Designing a minibinder against a bacterial luciferase-like domain

An arginine projects from a helix of the target, a bacterial luciferase-like domain-containing protein. Further along that helix, leucines and alanines form a nonpolar patch beside a beta strand.

Target sequence: MKFGTFLLLQSPSARSSEEVFDRGTELTQAADELGFHSVWAAEHHFSTYGYLSRPLMYAQHLASKTERIRVGTAVIVVPLHHPLIIAEEIATADLLSGGRLDVGLGRGYQRYEFERLGQDLGESRGRWEEAVDIMLLAFSGNPFSYDGKYYQIPETSVFPQPKQNPHPPIWVVGQS

Starting binder, 70 residues: NEVERDFLFDEEEPILADIEVEDDPETGELTVRAKIIDLSDDDGEIDFKKVLKKVQKKALELVMRLLKNR

Predicted complex (target, then binder):
């Protein structure tokens, strides 16, 4: 029987952004030294409730500051982003972390985040479903096209490809 | 899947940890999730190693409860 540890990092508001990121780094380094399996970063926008808006950038930073711990997203709010760009960022972070990346993907639910980013929350389920399909096609390493309700992608190949085969472990959350 | 969940509040290191242990009976895997919330308002003299050791201890308690209920 094998224990997996999942550590979700958030910090309360009122601190400087630098201090929030520094504390998260210190916590992750302590977890790495203590043999925790993984640390996870959430995506938030436009609020001091969560200072981290680019969880893949932070996950890669954490990987560069640690030796063994896995780093992940919990979760990327997929409909807020273009799926090809997410795929590129995932692959890049996976390569730079030496294959220590885990990817949590979700739909999101914060209306004000969608509104500020020009997205319709009512479309979030459909967009995230198409986007997940697109990202999996992107990780195949083969040319593909996509003609969906929300995304239309002319034939393309996506580079770079991730280090992990067939891609980083993907964790899907239906409502978070 | 069977789940055990509890909170750890550390008064010395103003930290709240929401700890959940989930058992998957088909794979025999136990997954531990700990959400760490820093509640401090000052420059923080948080000893994160001390906090994480307390989290590990609580997580082991939840694992033992879950296995005992099998």
């Amino acid at each position: 029987m094998k224990f997996g540890t999942f550590l979700l990092l958030q910090s309360p508001s009122a601190r400087s952004s630098e201090e929030v990121f520094d504390r998260g780094t210190e916590l992750t380094q302590a977890a790495d030294e203590l043999g925790f399996h993984s640390v996870w970063a959430a995506e938030h926008h436009f609020s001091t409730y969560g200072y981290l808006s680019r969880p893949l950038m932070y996950a890669q930073h954490l990987a560069s500051k640690t030796e063994r711990i896995r780093v992940g997203t919990a979760v990327i709010v997929v409909p807020l982003h273009h799926p090809l760009i997410i795929a590129e960022e995932i692959a890049t972070a996976d390569l730079l972390s030496g294959g220590r990346l885990d990817v949590g993907l979700g739909r999101g639910y914060q209306r004000y985040e969608f509104e500020r980013l020009g997205q319709d929350l009512g479309e979030s389920r459909g967009r995230w479903e198409e986007a997940v399909d697109i990202m999996l096609l992107a990780f195949s390493g083969n040319p593909f096209s996509y003609d969906g309700k929300y995304y239309q992608i002319p034939e393309t190949s996506v580079f770079p490809q991730p280090k992990q085969n067939p891609h980083p472990p993907i964790w899907v959350v239906g409502q978070s | 899947n069977e789940v055990e969940r509890d909170f750890l509040f550390d008064e010395e290191e103003p930290i709240l940890a929401d700890i959940e242990v989930e058992d998957d009976p088909e794979t025999g895997e136990l997954t531990v999730r700990a959400k760490i919330i820093d509640l401090s308002d000052d420059d923080g003299e948080i000893d994160f190693k001390k906090v994480l050791k307390k989290v590990q201890k609580k997580a082991l308690e939840l694992v033992m409860r879950l296995l005992k209920n099998r």

The binder's third strand pairs with the target strand, its helix lies against target Leu27, Ala30 and Leu34, and the loop between them passes target Arg15 and that helical arginine, Arg23. All structures and binding outcomes here are computed predictions, not measurements. Mutations are in the binder, and each variant is compared with the parent, the best design so far.

Problem: Binder Arg33, on the strand, rests on target Phe6, loop residue Asp41 grazes target Arg15, and helix residue Lys49 lies against target Ala30, Glu33 and Leu34, forming a salt bridge with the glutamate. How does R33W/D41E/K49L affect predicted affinity?

Solution: Predicted affinity increases, and this variant becomes the parent. Trp33 covers target Gly4, Phe6 and Trp40, Glu41 brushes target Ser13, and Leu49 keeps the lysine's packing without its salt bridge. Burying more nonpolar surface may help, though no single mutation can be credited.

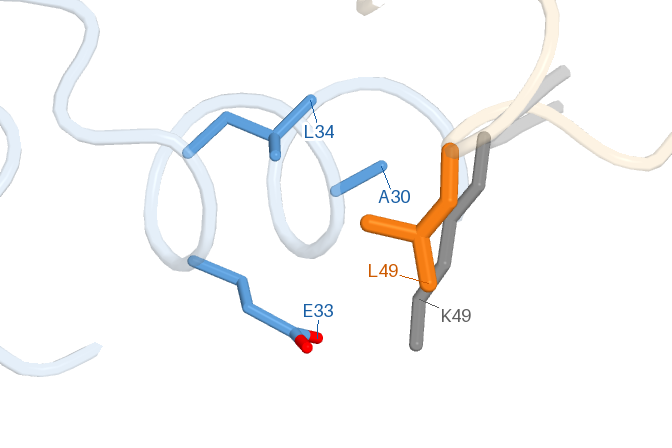
K49L beside target Ala30, Glu33 and Leu34, with the old side chain gray, the new one orange and target residues blue. Here and below, any dashes link polar atoms that lie close in one sampled model; the description keeps to bonds found in a majority of the models.

Problem: Binder Leu49 now sits against target Ala30, Glu33 and Leu34. What binding outcome is expected from L49H?

Solution: Binding is predicted to be comparable, so the parent stays. His49 packs against target Ala30 and Leu34 and hydrogen bonds to Glu33, while binder Glu29 loses its salt bridge to target Lys2. Position 49 seems to tolerate some polarity.

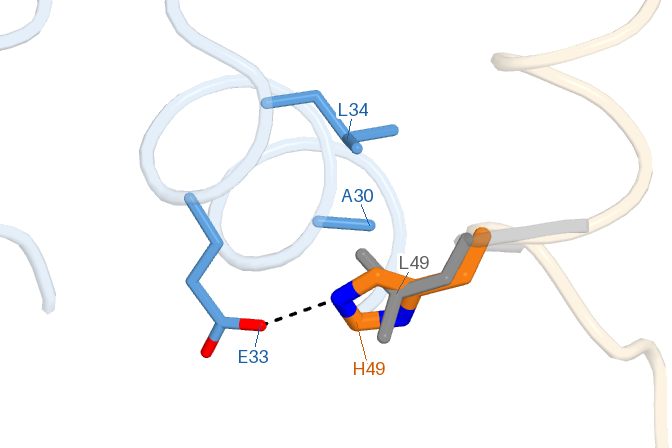
L49H with target Ala30, Glu33 and Leu34.

Problem: Ser40, in the binder loop, hydrogen bonds to target Arg15 and Arg23. Would S40Y make this a poorer binder?

Solution: Yes, a far poorer one in the prediction. Tyr40 only skims target Arg15, and binder Asp38 and Asp42 lose their bonds to target Arg15 and Arg23, respectively. A rigid ring probably fits this polar loop badly.

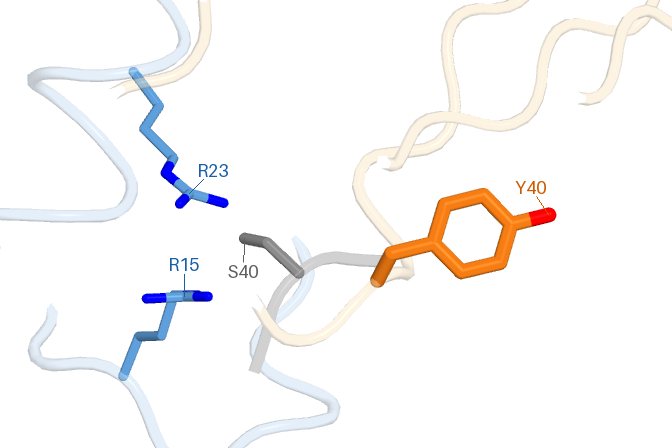
S40Y with target Arg15 and Arg23.

Problem: The backbone of binder loop residue Gly44 bonds to target Arg23. On the binder helix, Leu52 nestles among target Leu27, Ala30, Ala31, Leu34 and Phe36, while Gln56 touches target Phe3 and Phe36 and bonds to the Leu34 backbone. Weaker or stronger: the binder with G44W/L52E/Q56V?

Solution: Much weaker, as computed. No reliable arrangement of the complex emerges, so the new contacts are unknown. Placing a charge in the nonpolar patch is a plausible cause, but the other mutations may contribute.

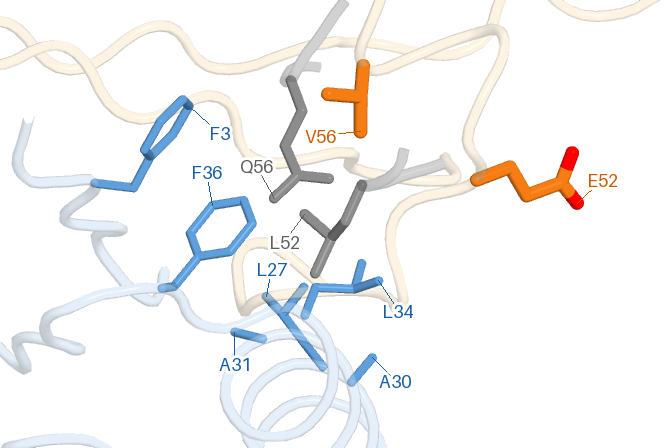
L52E/Q56V laid onto the parent's pose, with target Phe3, Leu27, Ala30, Ala31, Leu34 and Phe36.

Problem: Binder Ser40 bonds to target Arg15 and Arg23, and helix residue Lys53 leans on target Leu34. What does S40Y/K53W do to affinity?

Solution: Predicted affinity falls sharply, and the binder cannot be placed with confidence. S40Y is already very damaging alone, so this says little about Trp53.

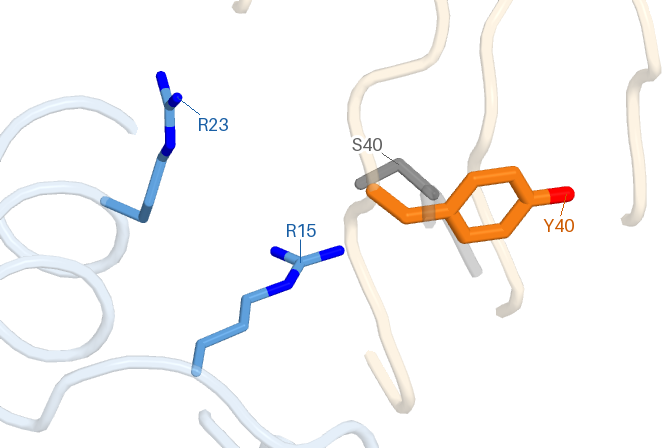
S40Y near target Arg15 and Arg23.

Problem: Glu29, on the binder strand, forms a salt bridge with target Lys2, and Phe48, on the binder helix, lies against target Glu26 and Leu27. How is E29Q/F48L expected to compare with the parent?

Solution: Binding is predicted to be severely impaired. Gln29 hardly reaches target Lys2, Leu48 keeps the ring's partners, and binder Ser40 and Asp42 lose their bonds to target Arg23. Either the missing charge or the smaller side chain could be responsible.

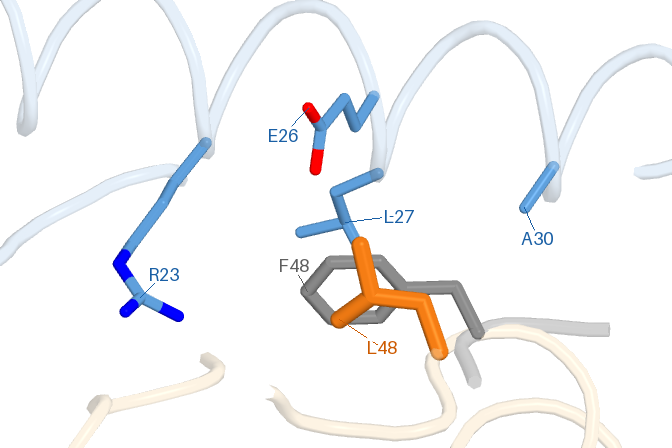
F48L with target Arg23, Glu26, Leu27 and Ala30.

Problem: Binder Phe48 covers target Glu26 and Leu27, and binder Leu52 fills the adjoining nonpolar patch. Suppose F48I/L52F is present: is the binder poorer?

Solution: Yes, it is predicted to be much poorer, with no dependable placement on the target. Both positions remain hydrophobic, which suggests that shape matters too at one or both.

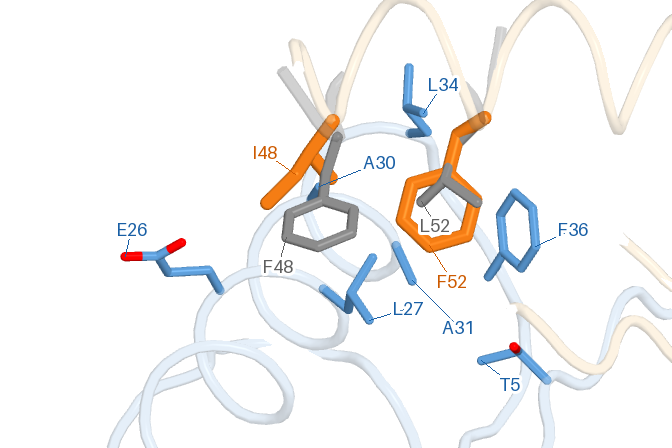
F48I/L52F with target Glu26, Leu27, Ala30, Ala31, Leu34 and Phe36.

Problem: Binder Trp33 covers target Gly4, Phe6 and Trp40, its strand neighbour Ala34 bonds through the backbone to target Gly4, Thr5 and Phe6, and binder Leu49 meets target Ala30, Glu33 and Leu34. Is binding weaker or stronger with W33R/A34M/L49E?

Solution: Weaker, by prediction. Arg33 has no lasting contact, Met34 touches target Thr5 and Phe36 but keeps backbone pairing only with Phe6, and Glu49 sits near target Glu33. Lost ring packing, frayed pairing and charge repulsion could all contribute.

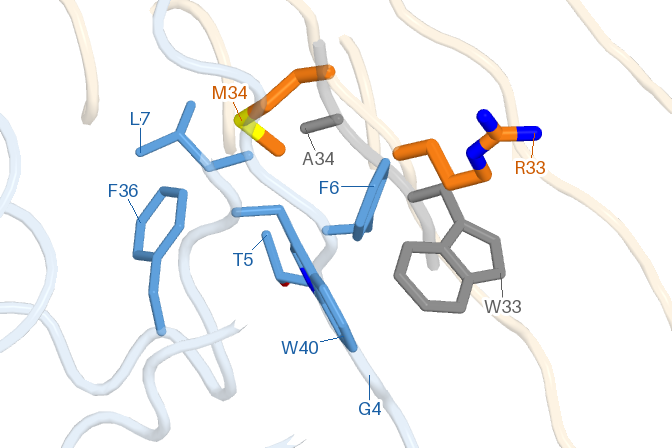
W33R/A34M with target Gly4, Thr5, Phe6, Phe36 and Trp40.

Problem: Ile46, in the binder loop, rests against target Arg23. What is the effect of I46E on affinity?

Solution: Computed affinity drops steeply. Glu46 gains a salt bridge with target Arg23, but binder Ser40 and Asp42 lose their hydrogen bonds to it. The new charge pair apparently cannot replace nonpolar packing that may hold the arginine in position for the loop.

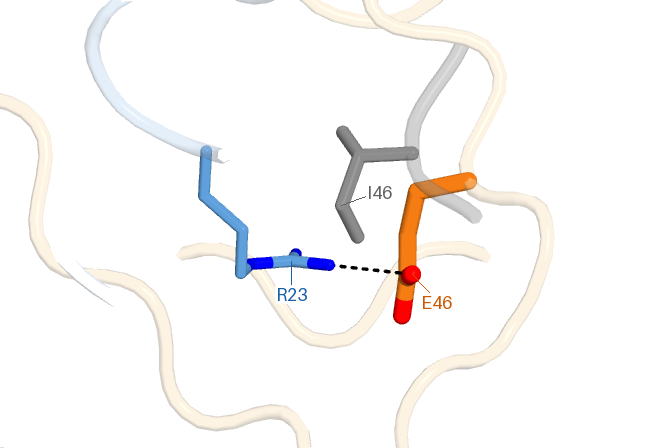
I46E with target Arg23.

Problem: With binder Ile46 still against target Arg23, what is expected of I46A?

Solution: Binding is predicted to be impaired. Ala46 scarcely reaches the arginine, and the binder's Asp42 backbone no longer bonds to it. A methyl group is probably too short to support that long side chain.

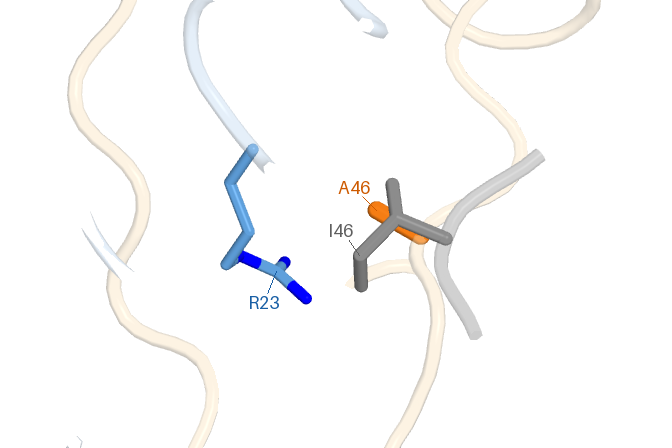
I46A with target Arg23.

Problem: Binder Ala34 holds target Gly4, Thr5 and Phe6 through backbone hydrogen bonds. Would A34F give a poorer binder?

Solution: No, a better one is predicted, and it becomes the parent. Phe34 keeps those bonds and lays its ring against target Phe3, Gly4, Thr5 and Phe36. It likely fills space that alanine leaves empty, outweighing the loss of binder Gln56's bond to target Leu34.

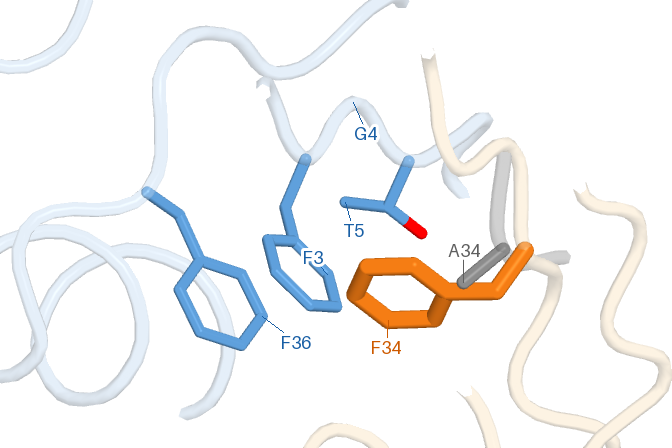
A34F with target Phe3, Gly4, Thr5 and Phe36.

Problem: On the binder strand, Val32 touches target Met1 and Phe3, and Phe34 lies against target Phe3, Gly4, Thr5 and Phe36. Ala59, on the binder helix, also meets target Phe3. Weaker or stronger with V32I/F34M/A59G?

Solution: Far weaker, as modelled. Ile32 keeps the valine's contacts and Met34 most of the ring's, but Gly59 lets go of target Phe3. Looser packing there, or glycine's tendency to destabilize helices, may explain the loss.

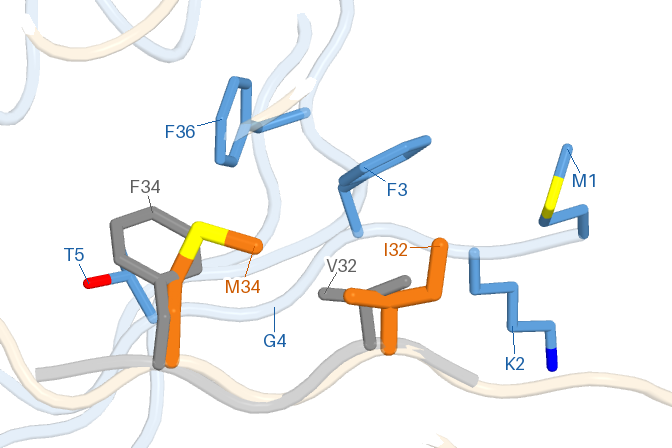
V32I/F34M with target Met1, Lys2, Phe3, Gly4, Thr5 and Phe36.

Problem: Binder Ile46 lies along target Arg23 in this parent too. How does I46W change affinity?

Solution: Predicted affinity decreases. Trp46 makes only glancing contact with the arginine, and binder Ser40 loses its bond to it, although binder Asp42 gains one to target Arg15. Together with the alanine and glutamate results, this suggests a need for a medium-sized nonpolar side chain.

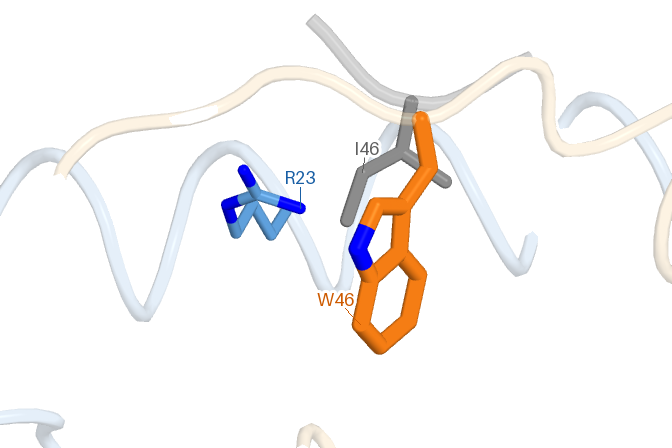
I46W with target Arg23.

Problem: Leu30, on the binder strand, touches target Met1 and pairs with the Lys2 backbone, while binder Ser40 hydrogen bonds to target Arg15 and Arg23. What is the expected outcome of L30F/S40R?

Solution: Binding is predicted to improve, and both mutations are carried forward. Phe30 keeps the backbone pairing but loses target Met1. Arg40 brings its positive charge near target Arg23, while its backbone and that of binder Asp42 bond to target Arg15. Those bonds may help, but the contacts do not clearly explain the gain, and neither mutation is tested alone.

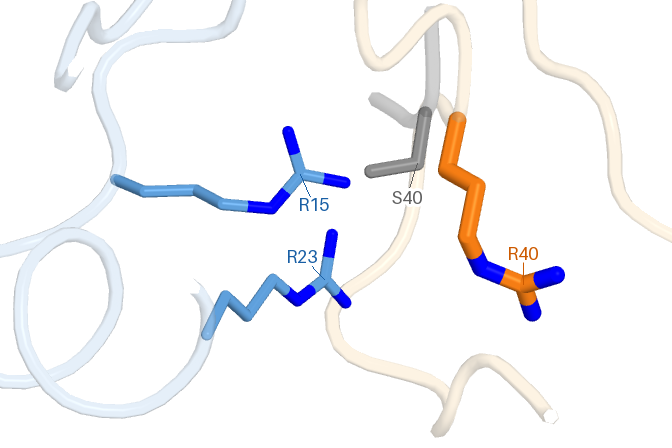
S40R with target Arg15 and Arg23.

Problem: Along the binder helix, Phe48 meets target Glu26 and Leu27, Lys53 meets target Leu34, and Leu60 meets target Met1. Does F48Q/K53E/L60F make the binder poorer?

Solution: Yes, far poorer by prediction. Each new side chain keeps the same partners, so the contacts offer no explanation. Every variant replacing binder Phe48 fares badly, which hints that its ring matters, though each carries other mutations.

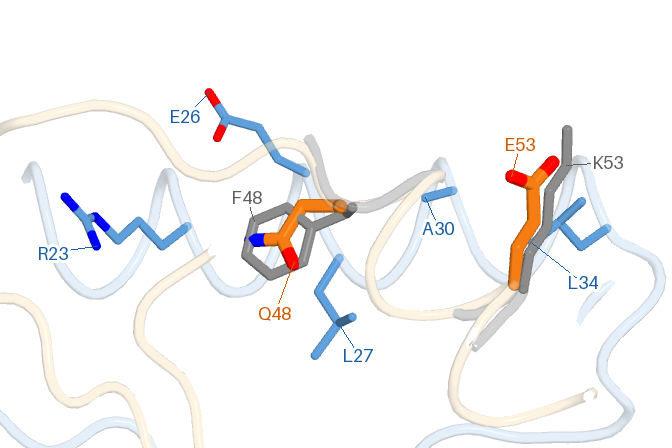
F48Q/K53E with target Arg23, Glu26, Leu27, Ala30 and Leu34.

Problem: The ring of binder Phe34 sits against target Phe3, Gly4, Thr5 and Phe36. Weaker or stronger: the binder with F34S?

Solution: Predicted binding is much weaker. Ser34 preserves the strand pairing and hydrogen bonds to target Thr5, but the ring's packing is gone. A small polar group seems a poor substitute in this largely nonpolar space.

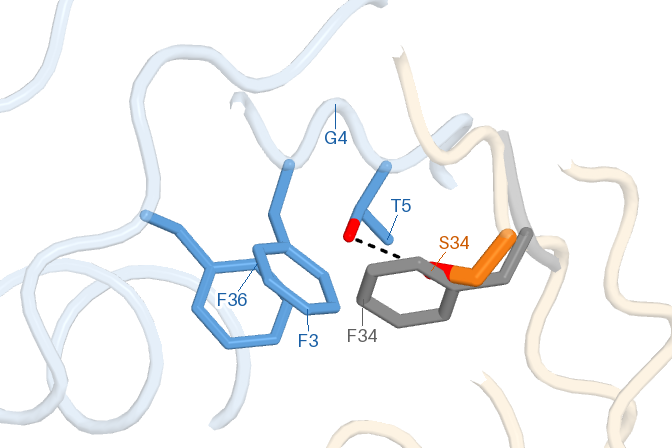
F34S with target Phe3, Gly4, Thr5 and Phe36.

Problem: Asp43, in the binder loop, lies near target Glu19, which is also negative. What effect does D43G have on affinity?

Solution: There is no discernible effect on predicted affinity, and the parent stays. Gly43 brushes target Glu19 and Arg23, binder Phe48 gains contact with target Arg23, and binder Asp42 loses its bond to target Arg15. Any relief from repulsion may be offset by a looser loop.

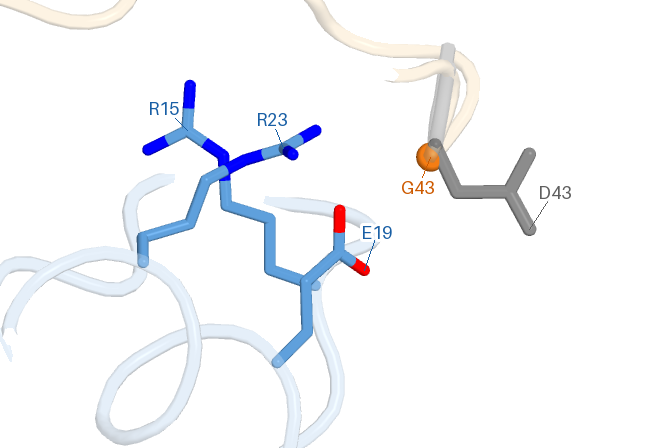
D43G with target Arg15, Glu19 and Arg23.

Problem: Binder loop residues Leu39 and Glu45 have no consistent target contact, while binder Lys53 rests on target Leu34. How is L39N/E45P/K53R expected to fare?

Solution: Modelled binding is impaired. Asn39 and Pro45 remain unengaged, and Arg53 still meets target Leu34. Binder Asp43 gains salt bridges with target Arg15 and Arg23, but binder Asp38 and Ile46 lose their hold on the latter. The loop mutations may act indirectly by reshaping the backbone.

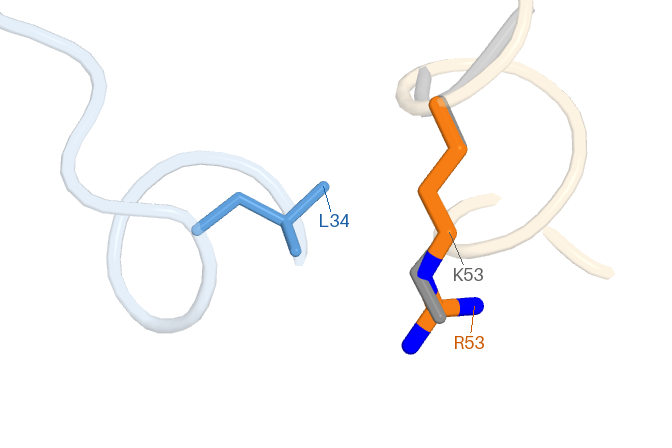
K53R with target Leu34.

The best design carries L30F/R33W/A34F/S40R/D41E/K49L. It is predicted to bind far better than the starting binder, and its interface is modelled with confidence.

Its sequence: NEVERDFLFDEEEPILADIEVEDDPETGEFTVWFKIIDLREDDGEIDFLKVLKKVQKKALELVMRLLKNR

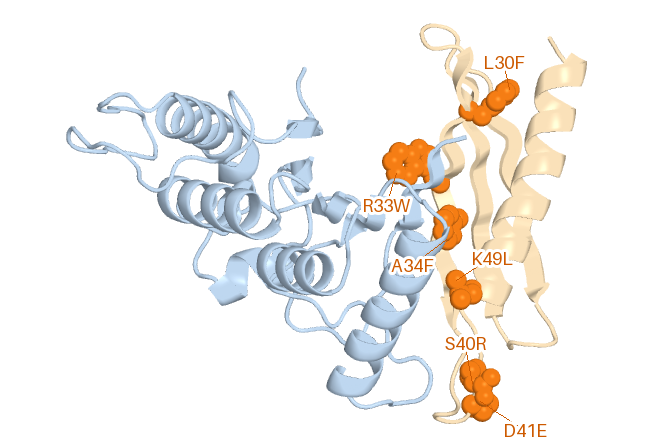
The whole final complex, with the target pale blue, the binder pale orange and side chains that differ from the start as orange spheres.

The predictions favor a binder strand that pairs with target Lys2, Gly4 and Phe6 and adds aromatic packing to those backbone bonds. Binder Phe34, against target Phe3 and Phe36, has the clearest support, since it outperforms both alanine and serine. Binder Trp33, against target Phe6 and Trp40, also looks useful, though it is only tested alongside other mutations.

On the binder helix, they favor keeping Phe48 and Leu52 against the target helix and Ala59 against target Phe3, again on evidence from combined mutations. Position 49 accepts either leucine or histidine. In the binder loop, they favor a medium-sized nonpolar residue, Ile46, against target Arg23, with backbone hydrogen bonds to target Arg15 and Arg23. Position 40 accommodates serine or, together with Phe30, arginine, and position 43 takes aspartate or glycine.

The predictions argue against tyrosine at binder position 40, serine at 34, and an acidic, tiny or bulky residue at 46. They also caution against changing the charge or shape of the helix's nonpolar face, and against gaining salt bridges to the target's arginines at the cost of the packing and hydrogen bonds already there.